# Side-chain replacements in a minibinder for a DUF4279 protein

The target is a DUF4279 domain-containing protein from Gammaproteobacteria. Its binding site spans several β-strands and their adjoining loops, where aromatic side chains lie among charged ones.

Target sequence: MYCYDYRISLRVQHPTEAGAGIAARLDLEPAFSRDVGTGYRDRDGSLISGHAETRVVFVLERGKDGWLMDAWPALVDLLRARADVIGELLQEGASIGVRVGIFGKTAWAGFVLDQQLLRLLADLQLGFQVETYFPEPADTPGASDEVAGS

Starting minibinder, 94 residues: GRRRFRVDADDDGENPDLYERLRQNKIRAVDVDVDPDDVDDLTVTVNYLNDDGELEEAEVTDLWASRVGNRIYVTFGEYLVRLDLDSGTARLVH

In silico complex, binder last:
């Protein structure tokens, strides 16, 4: 069994709307929100250090010792329920994507991308990013030459 | 036992652009206190500059962590931090 820890998040960057508004429209609680135009300004009003866009992160799912594919049905339902809002945000110039983090217990981990999920991501014009973190070879006994079976 | 780690926003080493994300949010340091044998037993405190330019501390909620070998990965907000149990160091990953 190729169990691992994982995290799925929805990330939104928006040129003009504040994070609180985006969160309300999506009906999701943000883990992080930072508004466009925030930062330090000089006496002329110019940003010295600031943000050209709002960024909001929503943690959609967390798993321990599990498989990503068990999370796909809930992710599909969540995105479908929000399809109209996602479309509106994109028309406003937002960049929206799903980020998946995989925290491996062995040198090998895998998942199947559900065709239903793939079609939905494409239909909604969502980005999809996978980040992986595995033990160093010295931390995983025998992992370099073995393929785990079911 | 519990271990303590610190990410310093100015100790950016090879990743100055990445650590700029901390500085842009006025974060000067992140303190992590964790039980390596039960990583859900976790406290994250952010040291940030308030509107007056003075350091304040805030405990962060909505935390998640996973142990990967001799490293612990901790998420909060938009950040992912790696704790190295062998060296006692912590680094921002994104």
């Amino acid at each position: 069994m190729y169990c691992y820890d994982y995290r799925i998040s929805l990330r939104v960057q928006h040129p003009t709307e504040a994070g609180a508004g985006i969160a309300a429209r999506l009906d999701l609680e943000p883990a992080f929100s930072r508004d466009v135009g925030t930062g330090y300004r000089d006496r002329d009003g110019s940003l010295i250090s600031g943000h050209a866009e709002t960024r909001v992160v929503f943690v959609l799912e967390r798993g321990k010792d599990g498989w990503l594919m068990d999370a796909w049905p809930a992710l599909v339902d969540l995105l479908r329920a929000r399809a109209d809002v996602i479309g509106e945000l994109l028309q406003e110039g937002a960049s929206i994507g799903v980020r998946v983090g995989i925290f491996g217990k062995t040198a090998w981990a895998g998942f199947v991308l559900d065709q239903q999920l793939l079609r939905l991501l494409a239909d909604l014009q969502l980005g999809f990013q996978v980040e992986t973190y595995f033990p160093e070879p010295a931390d995983t006994p025998g992992a370099s030459d073995e393929v785990a079976g079911s | 036992g519990r271990r303590r780690f610190r990410v310093d926003a100015d100790d950016d080493g090879e990743n100055p652009d990445l650590y700029e994300r901390l500085r842009q949010n006025k974060i000067r340091a992140v303190d992590v206190d964790v039980d390596p044998d039960d990583v859900d037993d976790l406290t994250v405190t952010v040291n940030y500059l308030n509107d007056d330019g003075e350091l304040e501390e805030a405990e962060v909620t909505d935390l998640w962590a996973s142990r990967v070998g001799n490293r612990i990965y901790v998420t909060f907000g938009e950040y992912l931090v790696r704790l190295d149990l062998d060296s006692g160091t912590a680094r921002l990953v994104h």

All structures and effects on binding described here come from computational prediction, not from experiment. Each step makes one replacement in the binder and compares it with the parent sequence, the best design up to that point.

## Step 1: N25D

When N25D is modeled, the complex with the target is essentially unaffected. In the binder's first helix, N25 rests against target F32. Aspartate instead forms a salt bridge with target R34, while binder E78 gains one with target R11. The new charge pairs may only offset the lost packing, and the parent sequence keeps N25.

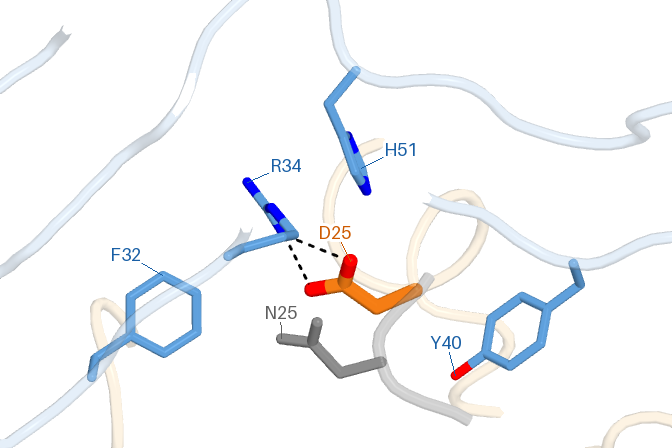
N25D near target F32, R34, Y40 and H51, with the old side chain gray, the new one orange and target residues blue. In every panel, a dashed line is a polar contact in that particular model; a bond that most other predictions lack is treated as absent in the text.

## Step 2: R71N

When R71N is introduced, the predicted complex is about as tight as before. R71, in binder strand 6, lies against target E136 and forms a salt bridge with it. The shorter, neutral asparagine makes no lasting target contact, which suggests that this bridge is dispensable in the current parent sequence. The replacement is not adopted.

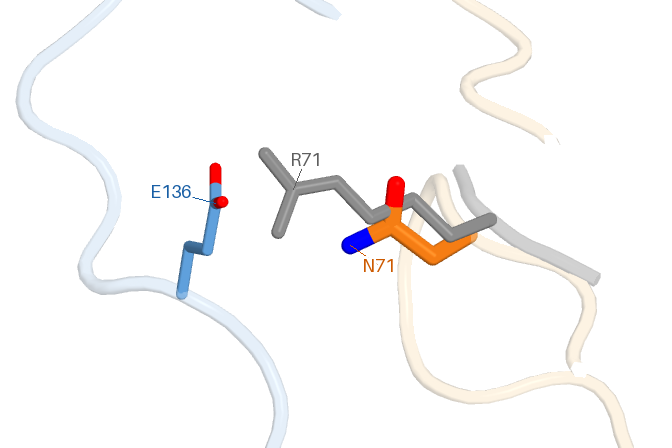
R71N beside target E136.

## Step 3: R67Q

Compared with the parent sequence, R67Q leaves computed binding about level. This strand 5 residue hydrogen-bonds to target K105 through its backbone, and glutamine does the same. A main-chain bond needs no particular side chain, which probably explains the tolerance. R67 stays.

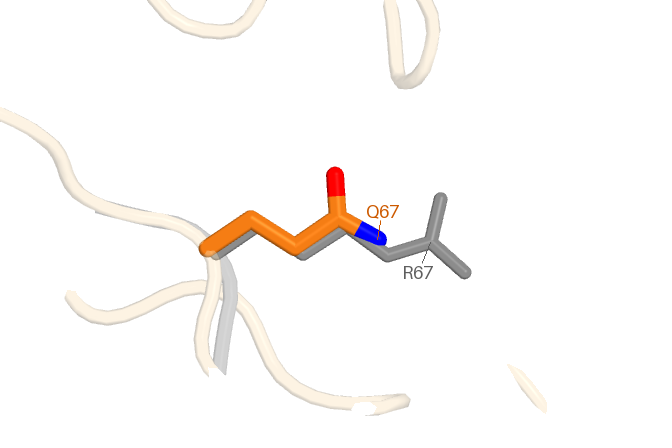
R67Q, with no target residue near enough to draw.

## Step 4: D62K

Modeling D62K leaves the stability of the complex much the same. Binder loop residue D62 pairs with target R62, whereas lysine pairs with target E29 and touches target A31. Elsewhere, target R43 gains a salt bridge with binder D12 but also meets the like-charged binder R23, and binder K26 loses contact with target Y40. These changes appear to cancel, and D62 is retained.

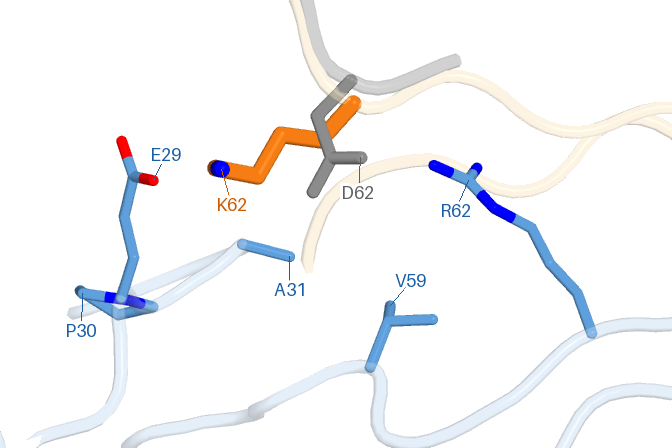
D62K among target E29, P30, A31, V59 and R62.

## Step 5: W64N

With W64N introduced, the complex is predicted to be far weaker. The strand 5 tryptophan nestles against target D5, Y6, R62, K64 and F103. With asparagine, the binder cannot be placed reliably on the target. A small amide probably cannot replace the broad packing surface of the indole ring, and W64 stays.

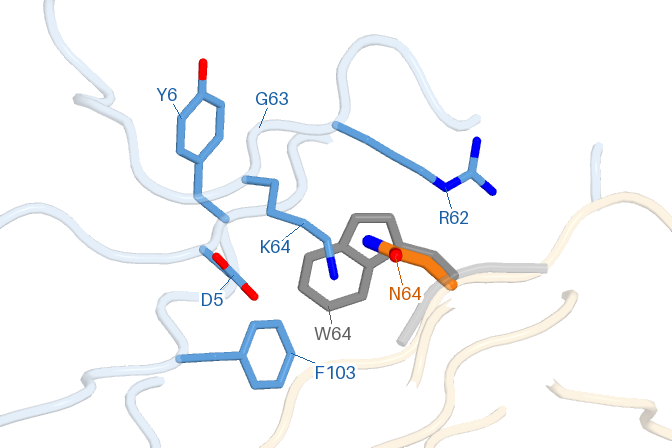
W64N surrounded by target D5, Y6, R62, G63, K64 and F103.

## Step 6: L63P

Against the parent sequence, the computed effect of L63P is strongly positive for binding. Leucine and proline both merely graze target R62, so the contacts do not explain the gain. Proline restricts backbone rotation, and it may hold this binder loop in a shape that presents the neighboring W64 well. L63P is carried forward into the new parent sequence.

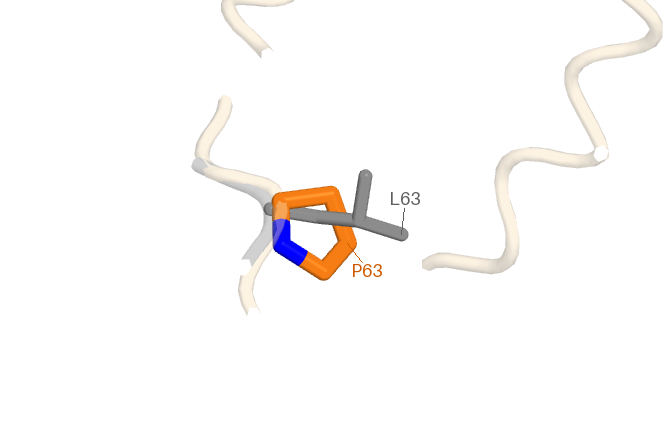
L63P, with no target residue within drawing range.

## Step 7: R71T

When R71T is modeled, the complex is greatly destabilized. Arginine forms a salt bridge with target E136, while the threonine variant has no dependable binding geometry. Loss of the bridge alone is a poor explanation, since asparagine is tolerated in step 2. Threonine's branched shape may suit the position badly, or the position may matter more once P63 is present. R71 is kept.

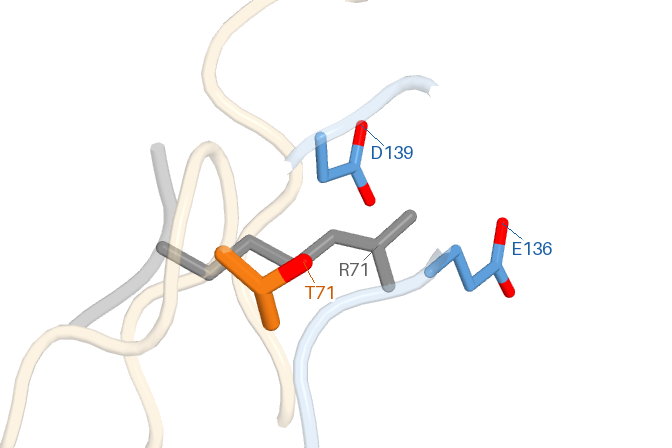
R71T near target E136 and D139.

## Step 8: S66T

Introducing S66T gives a much weaker predicted complex. In binder strand 5, serine hydrogen-bonds to target D5 and fits against both that residue and target F103. Threonine retains a hydroxyl but adds a methyl group, which may crowd the space. The variant's placement is too uncertain to confirm this, and S66 remains.

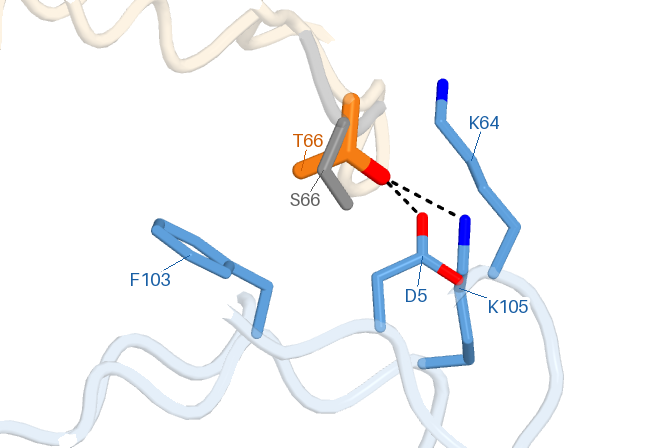
S66T among target D5, K64, F103 and K105.

## Step 9: Y73V

Relative to the parent sequence, Y73V is computed to be strongly negative for binding. The strand 6 tyrosine lies against target F103 and Y133. Valine still touches both, but binder T75 loses a hydrogen bond to target R7. The smaller side chain probably covers the aromatic patch less fully and may let nearby residues shift. Y73 is retained.

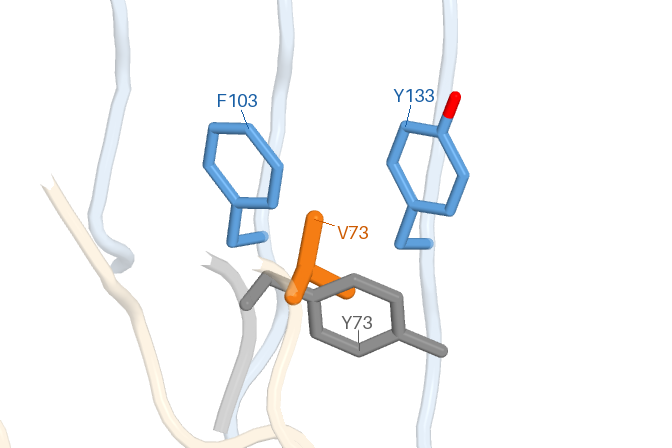
Y73V facing target F103 and Y133.

## Step 10: V93W

When V93W is modeled, the complex is destabilized. Valine, in binder strand 8, only brushes target Y133 in this parent sequence, while tryptophan makes fuller contact with it. That added contact does not account for the decline, although the bulky ring may be hard to accommodate. V93 stays.

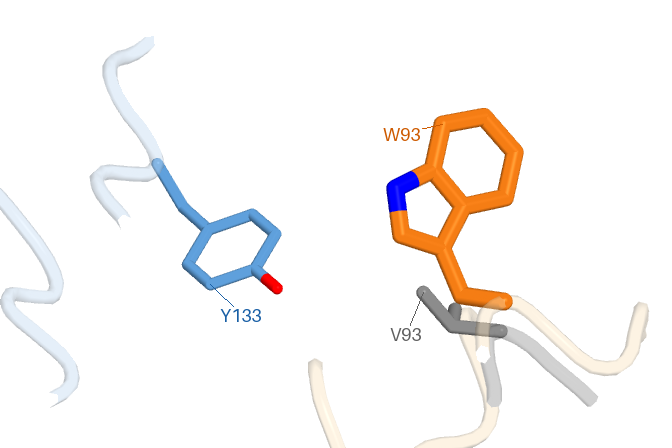
V93W beside target Y133.

## Step 11: L80Y

When L80Y is introduced, the complex is expected to be weaker. The strand 7 leucine sits against target F103 and Y133. Tyrosine preserves these contacts and hydrogen-bonds to target R7, as the backbone of binder G77 now does, and binder H94 settles against target R99. Fitting a larger, more polar group here may cost more than those additions return. L80 is kept.

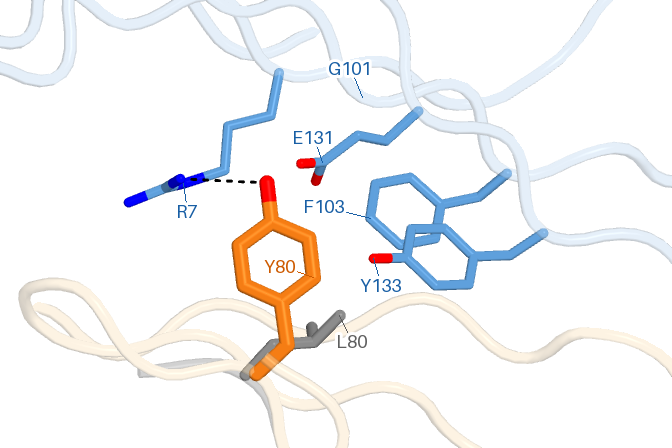
L80Y among target R7, G101, F103, E131 and Y133.

## Step 12: K26N

Compared with the parent sequence, K26N is positive for computed binding. Lysine in this binder loop makes only glancing contact with target Y40. Asparagine rests against that ring and hydrogen-bonds to the backbone of target R41, while the backbone of binder D51 also gains a bond to R41. The short, neutral amide seems to fit this arginine-rich target loop better than a long cation does. K26N joins L63P in the parent sequence.

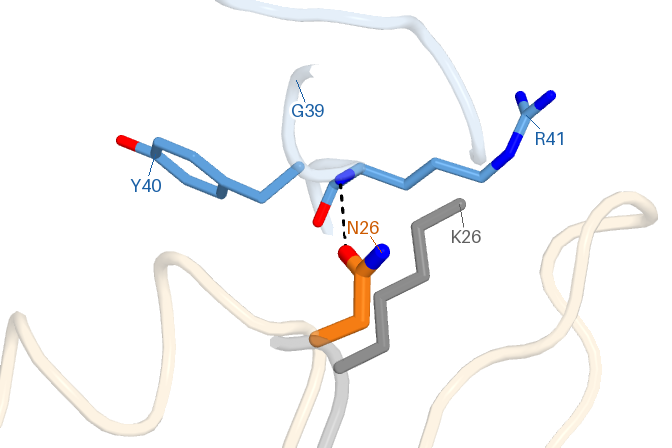
K26N alongside target G39, Y40 and R41.

## Step 13: D40E

Modeling D40E leaves the complex largely unaffected. Binder loop residue D40 forms a salt bridge with target K64, but the longer glutamate holds no steady contact. Elsewhere, binder L49 meets target R41, the backbone of binder D62 bonds to target R62, and binder R23 approaches the like-charged target R43. The lost bridge is apparently minor or compensated, and D40 stays.

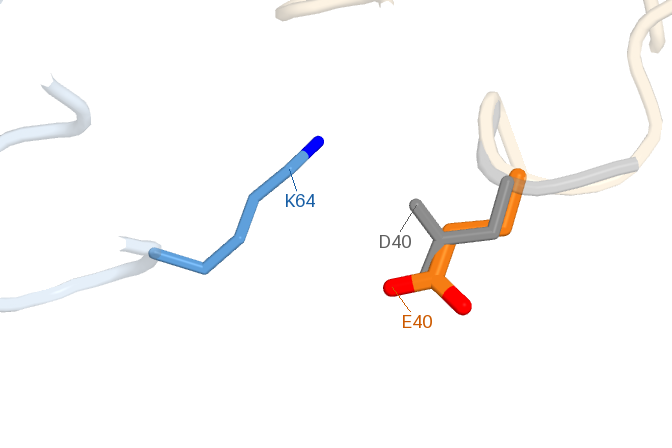
D40E near target K64.

## Step 14: L80A

With L80A introduced, the predicted complex is far weaker. Leucine presses against target Y133, which alanine scarcely reaches. Target R43 also gains a hydrogen bond to the backbone of binder D10 and contact with the like-charged binder R23. Together with step 11, this suggests that position 80 needs a medium-sized hydrophobic side chain. L80 remains.

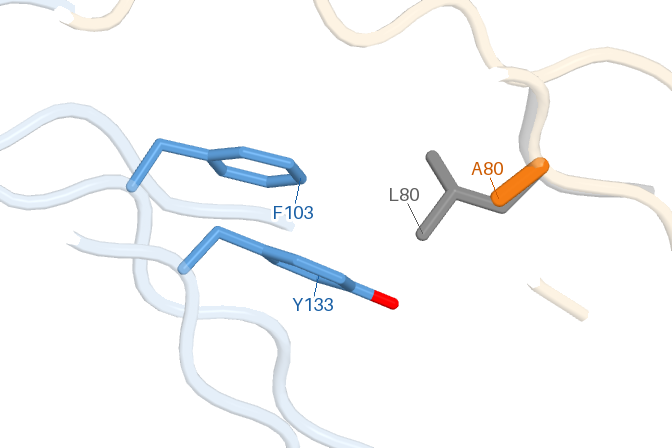
L80A facing target F103 and Y133.

## Step 15: H94R

Against the parent sequence, the computed outcome of H94R is roughly flat for binding. The binder's terminal histidine hydrogen-bonds to target R99 and E131. Arginine lies against both, forming a salt bridge with E131 but bringing positive charge close to R99. Attraction and repulsion plausibly balance, and H94 is kept.

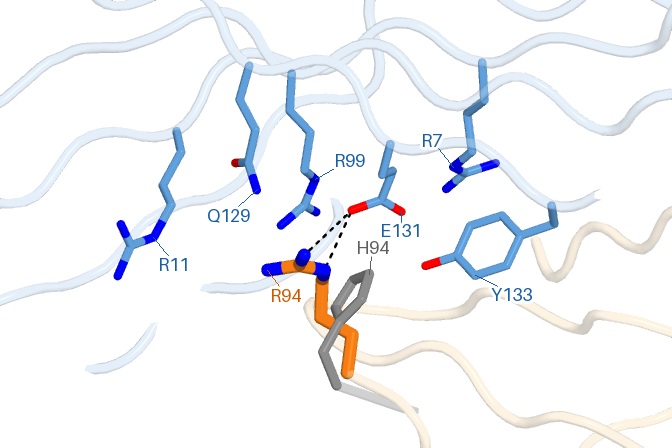
H94R with nearby target residues, including R99, E131 and Y133.

## The resulting design

The best design carries K26N+L63P and is predicted to bind far better than the starting minibinder, with a confidently modeled interface.

Final sequence: GRRRFRVDADDDGENPDLYERLRQNNIRAVDVDVDPDDVDDLTVTVNYLNDDGELEEAEVTDPWASRVGNRIYVTFGEYLVRLDLDSGTARLVH

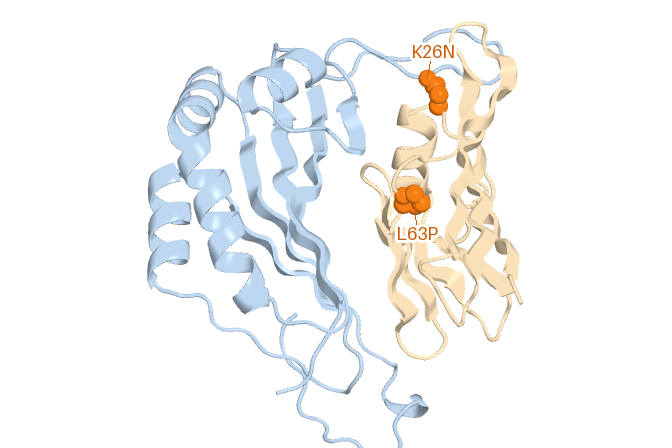
The whole final complex, with the target pale blue, the binder pale orange and the K26N+L63P side chains as orange spheres.

## What this target wants from a binder

The predictions favor a closely fitted core around target D5, F103 and Y133. On the binder, this means a broad aromatic ring at position 64, a small hydroxyl side chain at 66, an aromatic residue at 73 and a leucine-sized hydrophobe at 80. They also favor proline at 63, possibly for its backbone shape, and a short, neutral amide at 26 to meet target Y40 and R41.

Binder positions 25, 40, 62, 67 and 94 tolerate the polar replacements tried, but new salt bridges bring no clear predicted gain. Position 71 calls for more care, and arginine is the safest choice there alongside P63. The predictions argue against shrinking residues 64, 73 or 80, against enlarging residues 66, 80 or 93, and against threonine at 71.